# An antibody Fv against a TusA-family sulfurtransferase

The target was a TusA-family sulfurtransferase from Gammaproteobacteria. The site spanned two helices, neighbouring loops and a small patch of strand.

Target sequence: MVAHTKRDDAVFLDATGLRCPMPLLKAKKALNEIEPGTRLRVVATDPGSVRDFAVFSEQSGHALLESAEQDGRYTYLLEKRARQRA

Starting antibody Fv: VH: QVQLVQSGAEVKKPGASVKVSCKASGYTFDIYHMHWVRQAPGQGLEWMGYILPALGLTKYAQNFQDRVTMTRDTSISTAYMELSRLRSDDTAVYYCARESNEVRGSDPLDYWGQGTTVTVSS VL: DIVMSQSPSSLSASVGDRVTITCKSSQSLYESSVGKNYLAWYQQKPGKSPKLLIYWASTLESGVPDRFSGSGSGTDFTLTISSLQPEDFATYYCQQGYSNWTFGQGTKLEIK

Here is the predicted structure of the unmutated complex.
């Protein structure tokens, strides 16, 4: 999957059409590939992703800066934690 | 064909820990959230938390947060729930239950294990 | 947490009766982006694991007899058994999945 990068310096991940938990699994993979402090914007269509991303942010320490829904599209903005923890 | 088979009954003393296993078969273990729910004698159902096996991602009910640990071994499709610092009021039947992902949105617990009785007595 | 309240706590009825059990949540369970209420009903017989009957308030789980039905929206939900059978002796639980997971306290249905 090729992430689309916008001028706001967020890496973009299109996870539309995927059933949970696949949007989250792809987001985690993308976060492993970017530098601390970099933002990842994810779009999904499964409403179950709201819970998945909220719980993931709490457990991982990656900040969930935005979580929004419009017309069946769910958008998340994550910021990779500055320090990595095992 | 989906089956959840739990480990056998346990008798424990106050202050001990218990670890209950739940072996899954008949479906792709990694991508279905697995829940743990307990039921004290003569009482209703109490949600304890869940784990997503693919990531080991957990969410615990508030009142268990400091005593429960949920883990899994994906190589043998088995989920575990460990409850520490046991008290007599932890005596209950403990169930594992699979959250469906066949239905968009949250949430039914469509398959349940047979239950594991944990008795805590001095 | 969202509190789930069931009524009645217990109920006695005869074979063939129409039975209703109600469930009330402390917050709305309706998710507007999906158009569904995150409410499920379970049946539990003595010594057995719970069995899913209904999800999304009104959708019948596969293999469940059509004498079972669910209705309601928002905070008020009802489970109906249209013609009670001897095998319906059980305890019934509602459960919300909107925010965490909580169960009602149960309704014990006794067959006369």
């Amino acid at each position: 999957m090729v992430a689309h990068t916008k001028r706001d310096d967020a890496v973009f991940l299109d996870a539309t059409g995927l059933r949970c938990p696949m949007p989250l699994l792809k987001a985690k993979k993308a976060l492993n590939e970017i530098e601390p402090g970099t933002r990842l914007r994810v779009v999904a269509t499964d409403p179950g992703s709201v819970r998945d991303f909220a719980v993931f942010s709490e457990q991982s320490g990656h900040a969930l800066l935005e979580s929004a829904e419009q017309d069946g599209r769910y958008t998340y903005l994550l910021e990779k934690r500055a320090r990595q923890r095992a | 064909q989906v089956q959840l088979v739990q480990s056998g009954a346990e008798v424990k003393k106050p202050g001990a820990s218990v670890k209950v296993s739940c072996k899954a078969s008949g479906y792709t273990f990694d991508i279905y959230h697995m829940h743990w729910v307990r039921q004290a004698p003569g009482q209703g159902l109490e949600w304890m938390g869940y784990i997503l096996p693919a990531l080991g991602l957990t969410k615990y009910a508030q009142n268990f947060q400091d005593r429960v640990t949920m883990t899994r071994d994906t190589s043998i499709s088995t989920a575990y729930m460990e409850l520490s610092r046991l008290r007599s009021d932890d005596t209950a039947v403990y169930y594992c239950a699979r959250e469906s992902n066949e239905v968009r949105g949250s949430d039914p617990l469509d398959y349940w294990g047979q239950g594991t009785t944990v008795t805590v007595s001095s | 947490d969202i509190v789930m309240s069931q009524s009645p706590s217990s109920l006695s009825a005869s074979v063939g009766d129409r039975v209703t059990i109600t469930c009330k949540s402390s917050q709305s369970l309706y998710e507007s982006s999906v158009g569904k209420n995150y409410l499920a009903w379970y049946q539990q017989k003595p010594g057995k694991s719970p069995k899913l009957l209904i999800y999304w308030a009104s959708t019948l789980e596969s293999g469940v007899p059509d004498r079972f039905s669910g209705s309601g929206s928002g905070t008020d939900f009802t489970l109906t058994i249209s013609s009670l059978q001897p095998e319906d002796f059980a305890t019934y639980y509602c459960q919300q999945g909107y925010s965490n997971w909580t169960f009602g306290q149960g309704t014990k249905l006794e067959i006369k």

All structures and binding effects here were computed, not measured. Numbering is sequential along each chain. Each mutant was made from and compared with the baseline, the best design up to that point.

## The loops around target Arg51 and the edges of the site

The first mutant combined aspartate in place of heavy-chain Asn101, methionine in place of light-chain Ser33 and lysine in place of light-chain Val34. Swapped into the baseline, these severely impaired predicted binding. Asn101 had grazed target Arg19, Cys20 and Pro21, Ser33 had touched target Glu69 and hydrogen-bonded to target Tyr74, and Val34 had rested against target Pro47. The mutant could not be placed reliably, and no single replacement could be blamed.

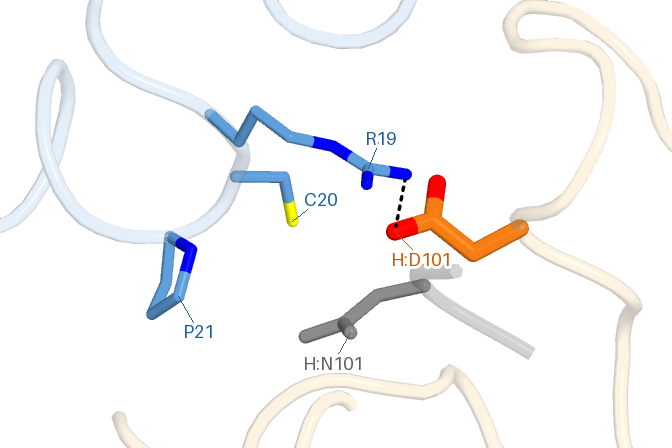
Aspartate (orange, new) in place of heavy-chain Asn101 (gray, old), with target Arg19, Cys20 and Pro21 (blue). Dashes in these pictures mark polar contacts in a single prediction; the description keeps to bonds found in a majority of the models.

When the heavy chain received phenylalanine in place of His33, lysine in place of Glu102 and proline in place of Arg104, modelled binding was greatly weakened. His33 had hydrogen-bonded to target Arg51 and Asp52, which a phenylalanine side chain cannot do. Glu102 had brushed target Arg19, and Arg104 had lain against target Asp46. With no dependable complex, lost hydrogen bonds were only one possible cause.

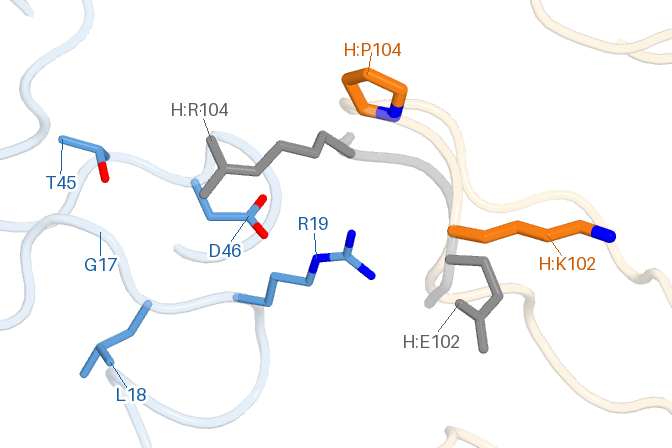
Proline and lysine in place of heavy-chain Arg104 and Glu102, overlaid on the baseline pose near target Arg19 and Asp46.

Arginine in place of heavy-chain Tyr50, a lone replacement in CDR-H2, sharply weakened predicted binding. The tyrosine had lain against target Arg51, and the mutant had no clear binding position. Trading an aromatic partner for another positive charge probably introduced repulsion.

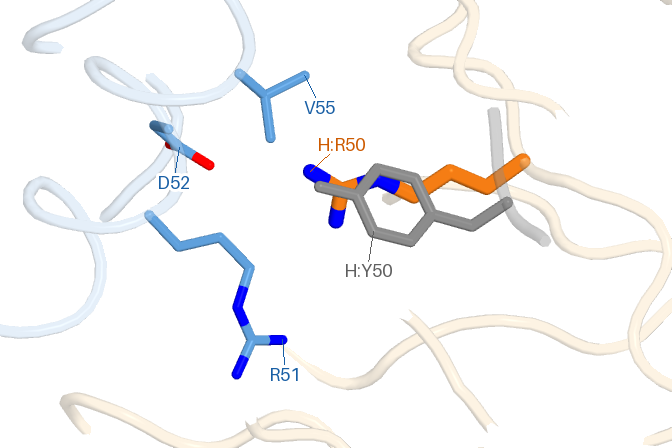
Arginine in place of heavy-chain Tyr50, with target Arg51, Asp52 and Val55.

According to the prediction, tryptophan in place of both heavy-chain Leu57 and light-chain Ser33, with tyrosine in place of light-chain Trp101, made the antibody far worse at holding the target. Leu57 had fitted against target Val55, Phe56 and Gln59, Ser33 had bonded to target Tyr74, and Trp101 had just reached target Arg51. Crowding by the new tryptophans was plausible, but the modelled arrangement was too uncertain to show it.

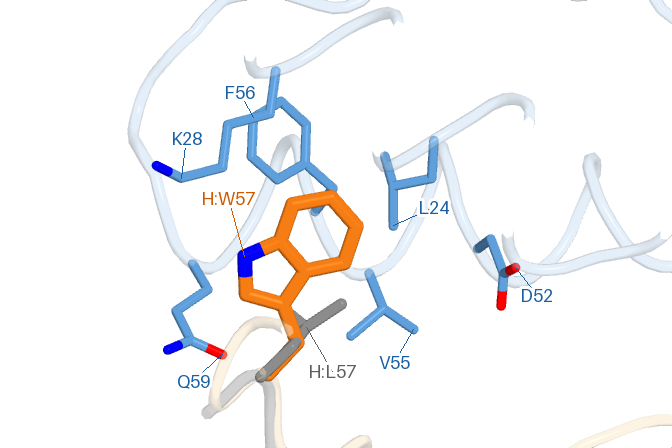
Tryptophan in place of heavy-chain Leu57, overlaid on the baseline pose near target Val55, Phe56 and Gln59.

## CDR-H3 and the loop carrying target Arg19

A heavy-chain mutant with arginine in place of Glu102, asparagine in place of Val103 and arginine in place of Ser106 had far higher predicted affinity and became the baseline. Val103 and Ser106 had made no consistent contact. Asn103 now hydrogen-bonded to target Arg19, while Arg106 pressed against target Arg51 despite their like charges. Position 102 still only skimmed Arg19. Further hydrogen bonds linked heavy-chain Thr58 to target Gln59, heavy-chain Asn101 to the target Cys20 backbone, and the heavy-chain Gly105 backbone to Arg51. The loop seemed better seated, though this mutant could not apportion the credit.

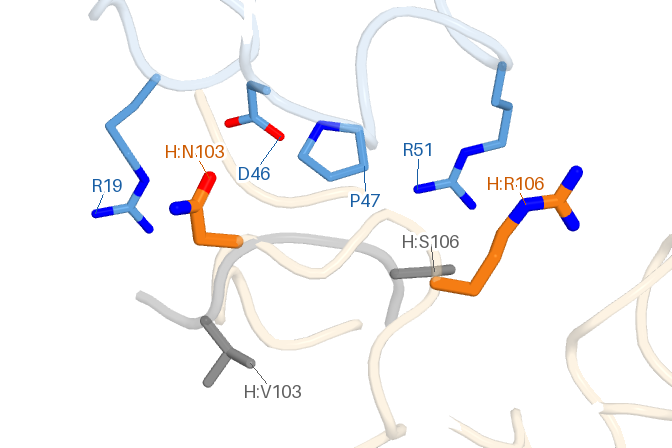
Asparagine and arginine in place of heavy-chain Val103 and Ser106, with target Arg19 and Arg51.

For glycine in place of heavy-chain Asn101, with aspartate in place of both heavy-chain Asn103 and light-chain Ser33, the model expected binding to fall steeply. Both asparagines had hydrogen-bonded to target Arg19, Asn101 also to the target Cys20 backbone, and Ser33 to target Tyr74. No trustworthy complex emerged. Glycine may have loosened the loop, or the light-chain aspartate may have repelled target Glu69.

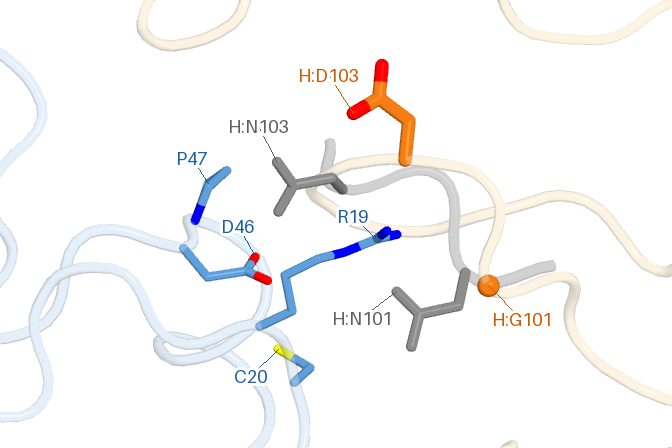
Glycine and aspartate in place of heavy-chain Asn101 and Asn103, with target Arg19 and Cys20.

## Target Pro21 and the helical face

Swapped into the baseline heavy chain, tryptophan in place of both Ile31 and Leu55, with leucine in place of Lys59, severely impaired computed binding. Ile31 had contacted target Pro21, Leu55 had nestled against target Leu24, Leu25 and Lys28, and Lys59 had grazed target Glu58. The large rings may not have fitted, but the mutant's position was unresolved.

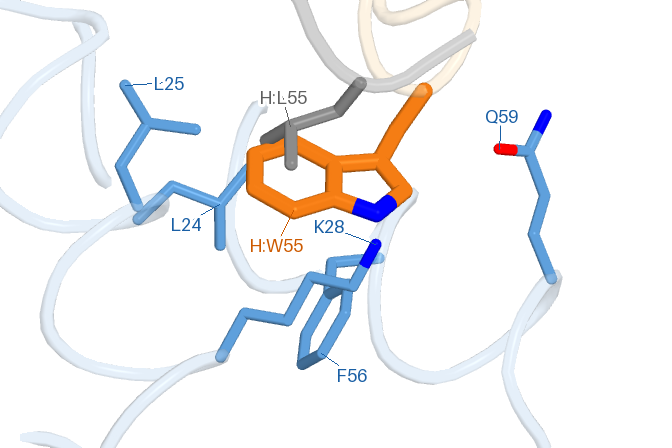
Tryptophan in place of heavy-chain Leu55, with target Leu24, Leu25 and Lys28.

When aspartate was introduced in place of heavy-chain Leu52, predicted binding was greatly weakened. The leucine had sat against target Pro21, and the mutant could not be positioned with confidence. Burying a charge beside that nonpolar ring was probably costly.

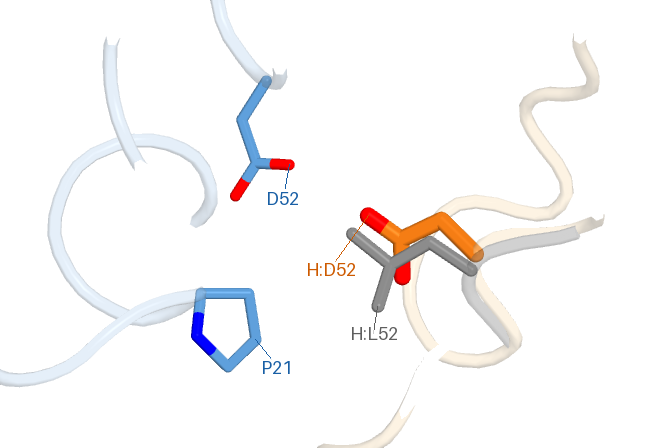
Aspartate in place of heavy-chain Leu52, overlaid on the baseline pose near target Pro21 and Asp52.

Further along CDR-H2, asparagine in place of heavy-chain Leu57 weakened modelled binding. It kept contact with target Val55 and Gln59 but lost target Phe56, and heavy-chain His33 lost its hydrogen bond to target Asp52. A polar amide apparently covered this hydrophobic patch less well.

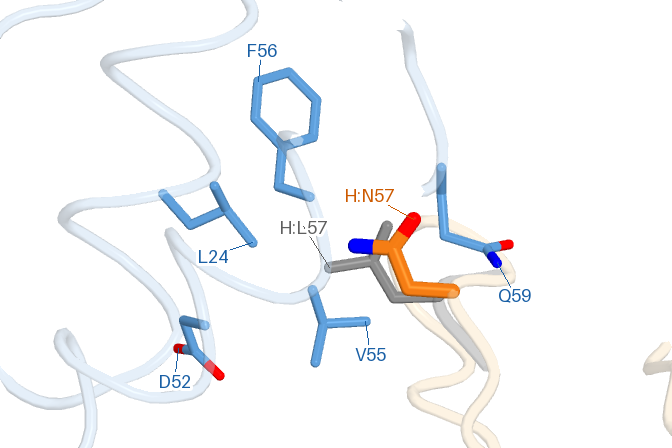
Asparagine in place of heavy-chain Leu57, with target Val55, Phe56 and Gln59.

According to the prediction, phenylalanine in place of heavy-chain Leu57 made the antibody far worse at holding the target. The ring kept leucine's partners and added target Leu24. However, hydrogen bonds vanished between heavy-chain His33 and target Asp52, and between the heavy-chain Gly105 backbone and target Arg51. The extra bulk may have shifted the neighbouring loops.

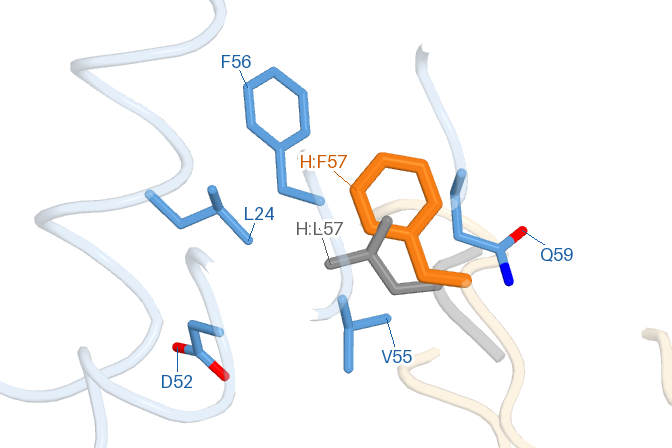
Phenylalanine in place of heavy-chain Leu57, with target Leu24, Val55, Phe56 and Gln59.

## Target Arg51 and the surfaces on either side

The mutant with serine restored in place of heavy-chain Arg106 had higher predicted affinity and became the baseline. Serine made no lasting contact, and the hydrogen bonds gained earlier by heavy-chain Thr58 and Gly105 disappeared. Removing a positive charge beside target Arg51 apparently outweighed those losses. The earlier gain therefore traced to heavy-chain Arg102, Asn103 or both, and the pair was retained.

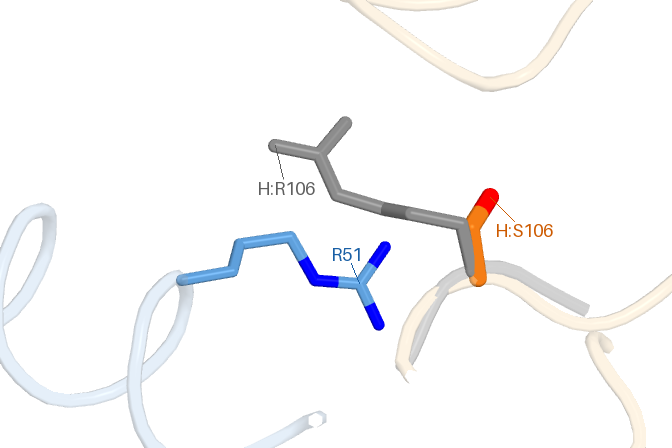
Serine in place of heavy-chain Arg106, with target Arg51.

For tryptophan alone in place of heavy-chain Leu57, the model expected binding to fall sharply. Leucine's fit against target Val55, Phe56 and Gln59 gave way to an uncertain complex. Together with the phenylalanine result, this suggested too little room for an aromatic ring.

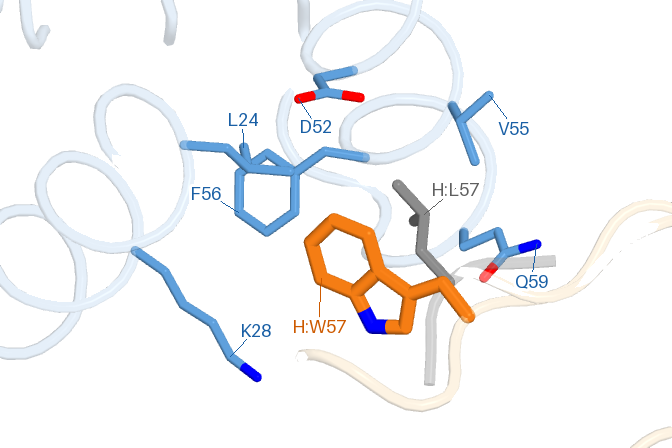
Tryptophan in place of heavy-chain Leu57, with target Val55, Phe56 and Gln59.

Swapped into the baseline, tryptophan in place of light-chain Ser33 greatly impaired predicted binding. It touched target Val50, Ala68, Glu69 and Tyr74, but a backbone hydrogen bond replaced serine's bond to Tyr74. Across the interface, heavy-chain Ala54 moved from target Leu25 to Pro21, heavy-chain Leu55 lost target Lys28, and heavy-chain Lys59 gained a salt bridge to target Glu58. The ring may have won its contacts by tilting the whole antibody.

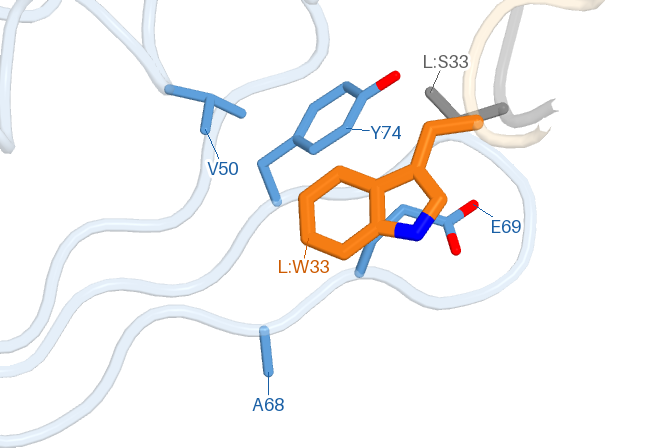
Tryptophan in place of light-chain Ser33, with target Val50, Ala68, Glu69 and Tyr74.

## The stretch from target Arg19 to Lys28

When asparagine was introduced in place of heavy-chain Ile31, predicted binding improved, and this became the baseline. Position 31 still touched target Pro21. Heavy-chain Leu52 shifted from Pro21 to target Cys20, heavy-chain Ala54 reached Pro21, and heavy-chain Thr58 regained its hydrogen bond to target Gln59. The benefit may have come from this resettling of CDR-H2.

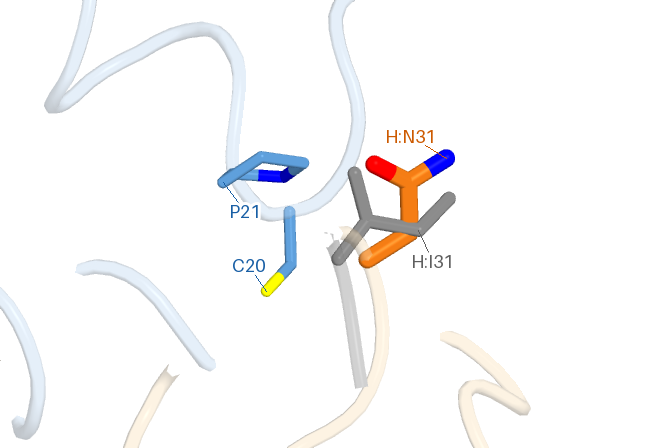
Asparagine in place of heavy-chain Ile31, with target Cys20 and Pro21.

According to the prediction, a heavy chain with tyrosine in place of His33, isoleucine in place of Leu55 and lysine in place of Arg104 made the antibody worse at holding the target. Tyr33 kept the hydrogen bond to target Asp52 but not the one to target Arg51. Ile55 lost target Lys28, while position 104 still only brushed target Pro47. Heavy-chain Asn103 gained a hydrogen bond to target Arg19, and heavy-chain Thr58 lost one to target Gln59. The individual contributions could not be separated.

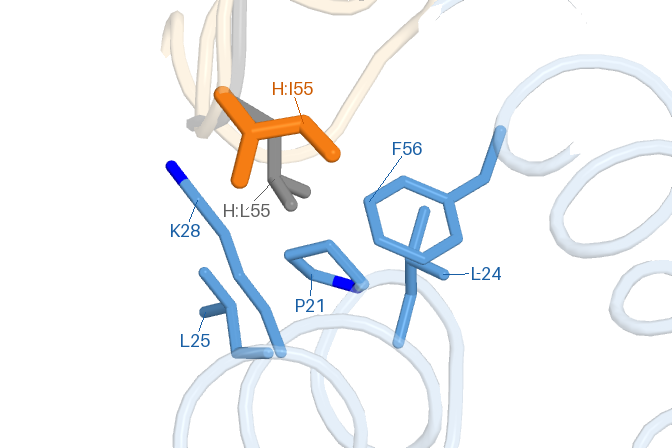
Isoleucine in place of heavy-chain Leu55, with target Leu24, Leu25 and Lys28.

In CDR-H2, asparagine in place of heavy-chain Leu52 greatly weakened computed binding. Contact with target Cys20 gave way to glancing touches on target Leu24 and Asp52. Heavy-chain Tyr50 gained a hydrogen bond to target Arg51 and heavy-chain Leu55 reached target Phe56, but heavy-chain Gly56 and Lys59 lost their links to target Gln59 and Glu58. Like the aspartate result, this suggested a need for a hydrophobic side chain.

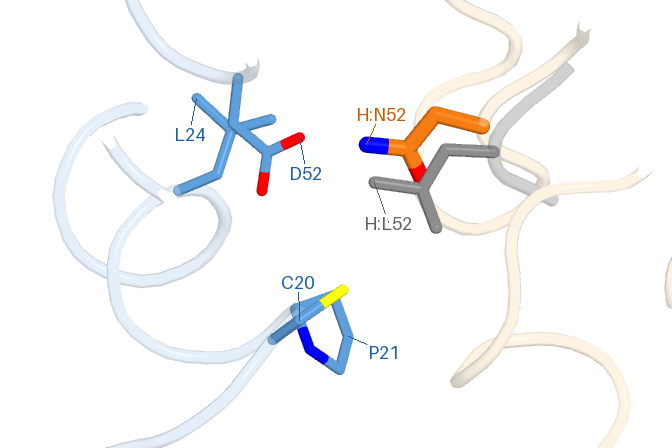
Asparagine in place of heavy-chain Leu52, with target Cys20, Pro21, Leu24 and Asp52.

The mutant with lysine in place of heavy-chain Arg102 had predicted affinity similar to the baseline and was not kept. Both side chains only skimmed target Arg19, so the two positive residues seemed interchangeable here. The salt bridge from heavy-chain Lys59 to target Glu58 was lost without evident cost.

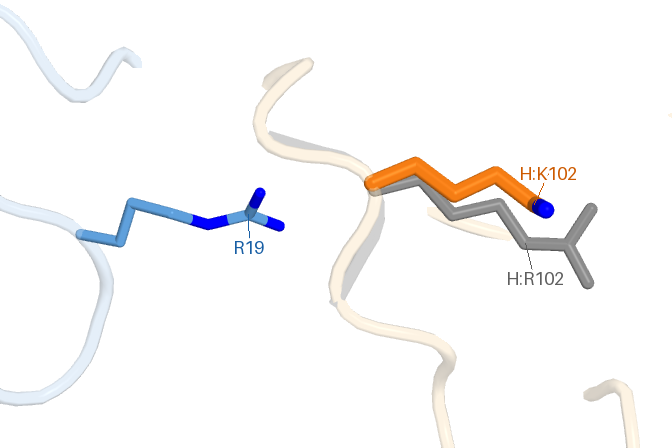
Lysine in place of heavy-chain Arg102, with target Arg19.

For methionine in place of heavy-chain Leu55, the model expected binding to hold, and the baseline stayed unchanged. Methionine kept target Leu24, Leu25 and Lys28 and added target Phe56, while the heavy-chain Lys59 salt bridge again disappeared. A flexible nonpolar chain apparently served about as well as leucine.

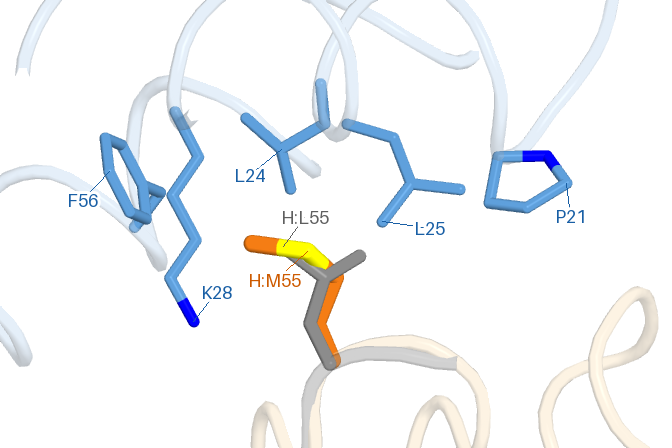
Methionine in place of heavy-chain Leu55, with target Leu24, Leu25, Lys28 and Phe56.

## The whole interface

The best design carried asparagine in place of Ile31, arginine in place of Glu102 and asparagine in place of Val103, all in the heavy chain. It was predicted to bind far better than the start, with a confidently modelled interface.

Final antibody Fv: VH: QVQLVQSGAEVKKPGASVKVSCKASGYTFDNYHMHWVRQAPGQGLEWMGYILPALGLTKYAQNFQDRVTMTRDTSISTAYMELSRLRSDDTAVYYCARESNRNRGSDPLDYWGQGTTVTVSS VL: DIVMSQSPSSLSASVGDRVTITCKSSQSLYESSVGKNYLAWYQQKPGKSPKLLIYWASTLESGVPDRFSGSGSGTDFTLTISSLQPEDFATYYCQQGYSNWTFGQGTKLEIK

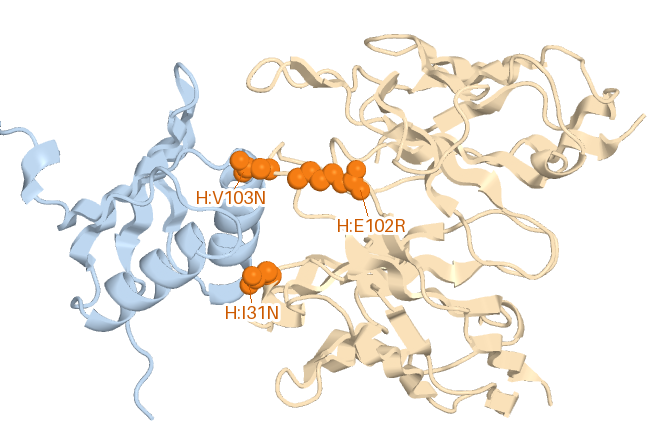
The final complex, with the target pale blue, the antibody pale orange and side chains differing from the start as orange spheres.

On the helical face, the predictions favored medium-sized hydrophobic side chains: leucine at heavy-chain positions 52 and 57, and leucine or methionine at 55. Around target Arg51, the favored design used hydrogen bonding from heavy-chain His33, a salt bridge from heavy-chain Glu99, and the rings of heavy-chain Tyr50 and light-chain Trp101, though only Tyr50 was tested alone. Along target Arg19 to Pro21, it used asparagine at heavy-chain positions 31, 101 and 103, with arginine or lysine at 102. Of those asparagines, only Asn31 had its benefit isolated. Target Tyr74 appeared well served by the small, hydrogen-bonding light-chain Ser33.

The predictions disfavored positive charge beside target Arg51, polar residues at heavy-chain positions 52 and 57, and bulky rings at heavy-chain position 57 or light-chain position 33, even where those rings added contacts.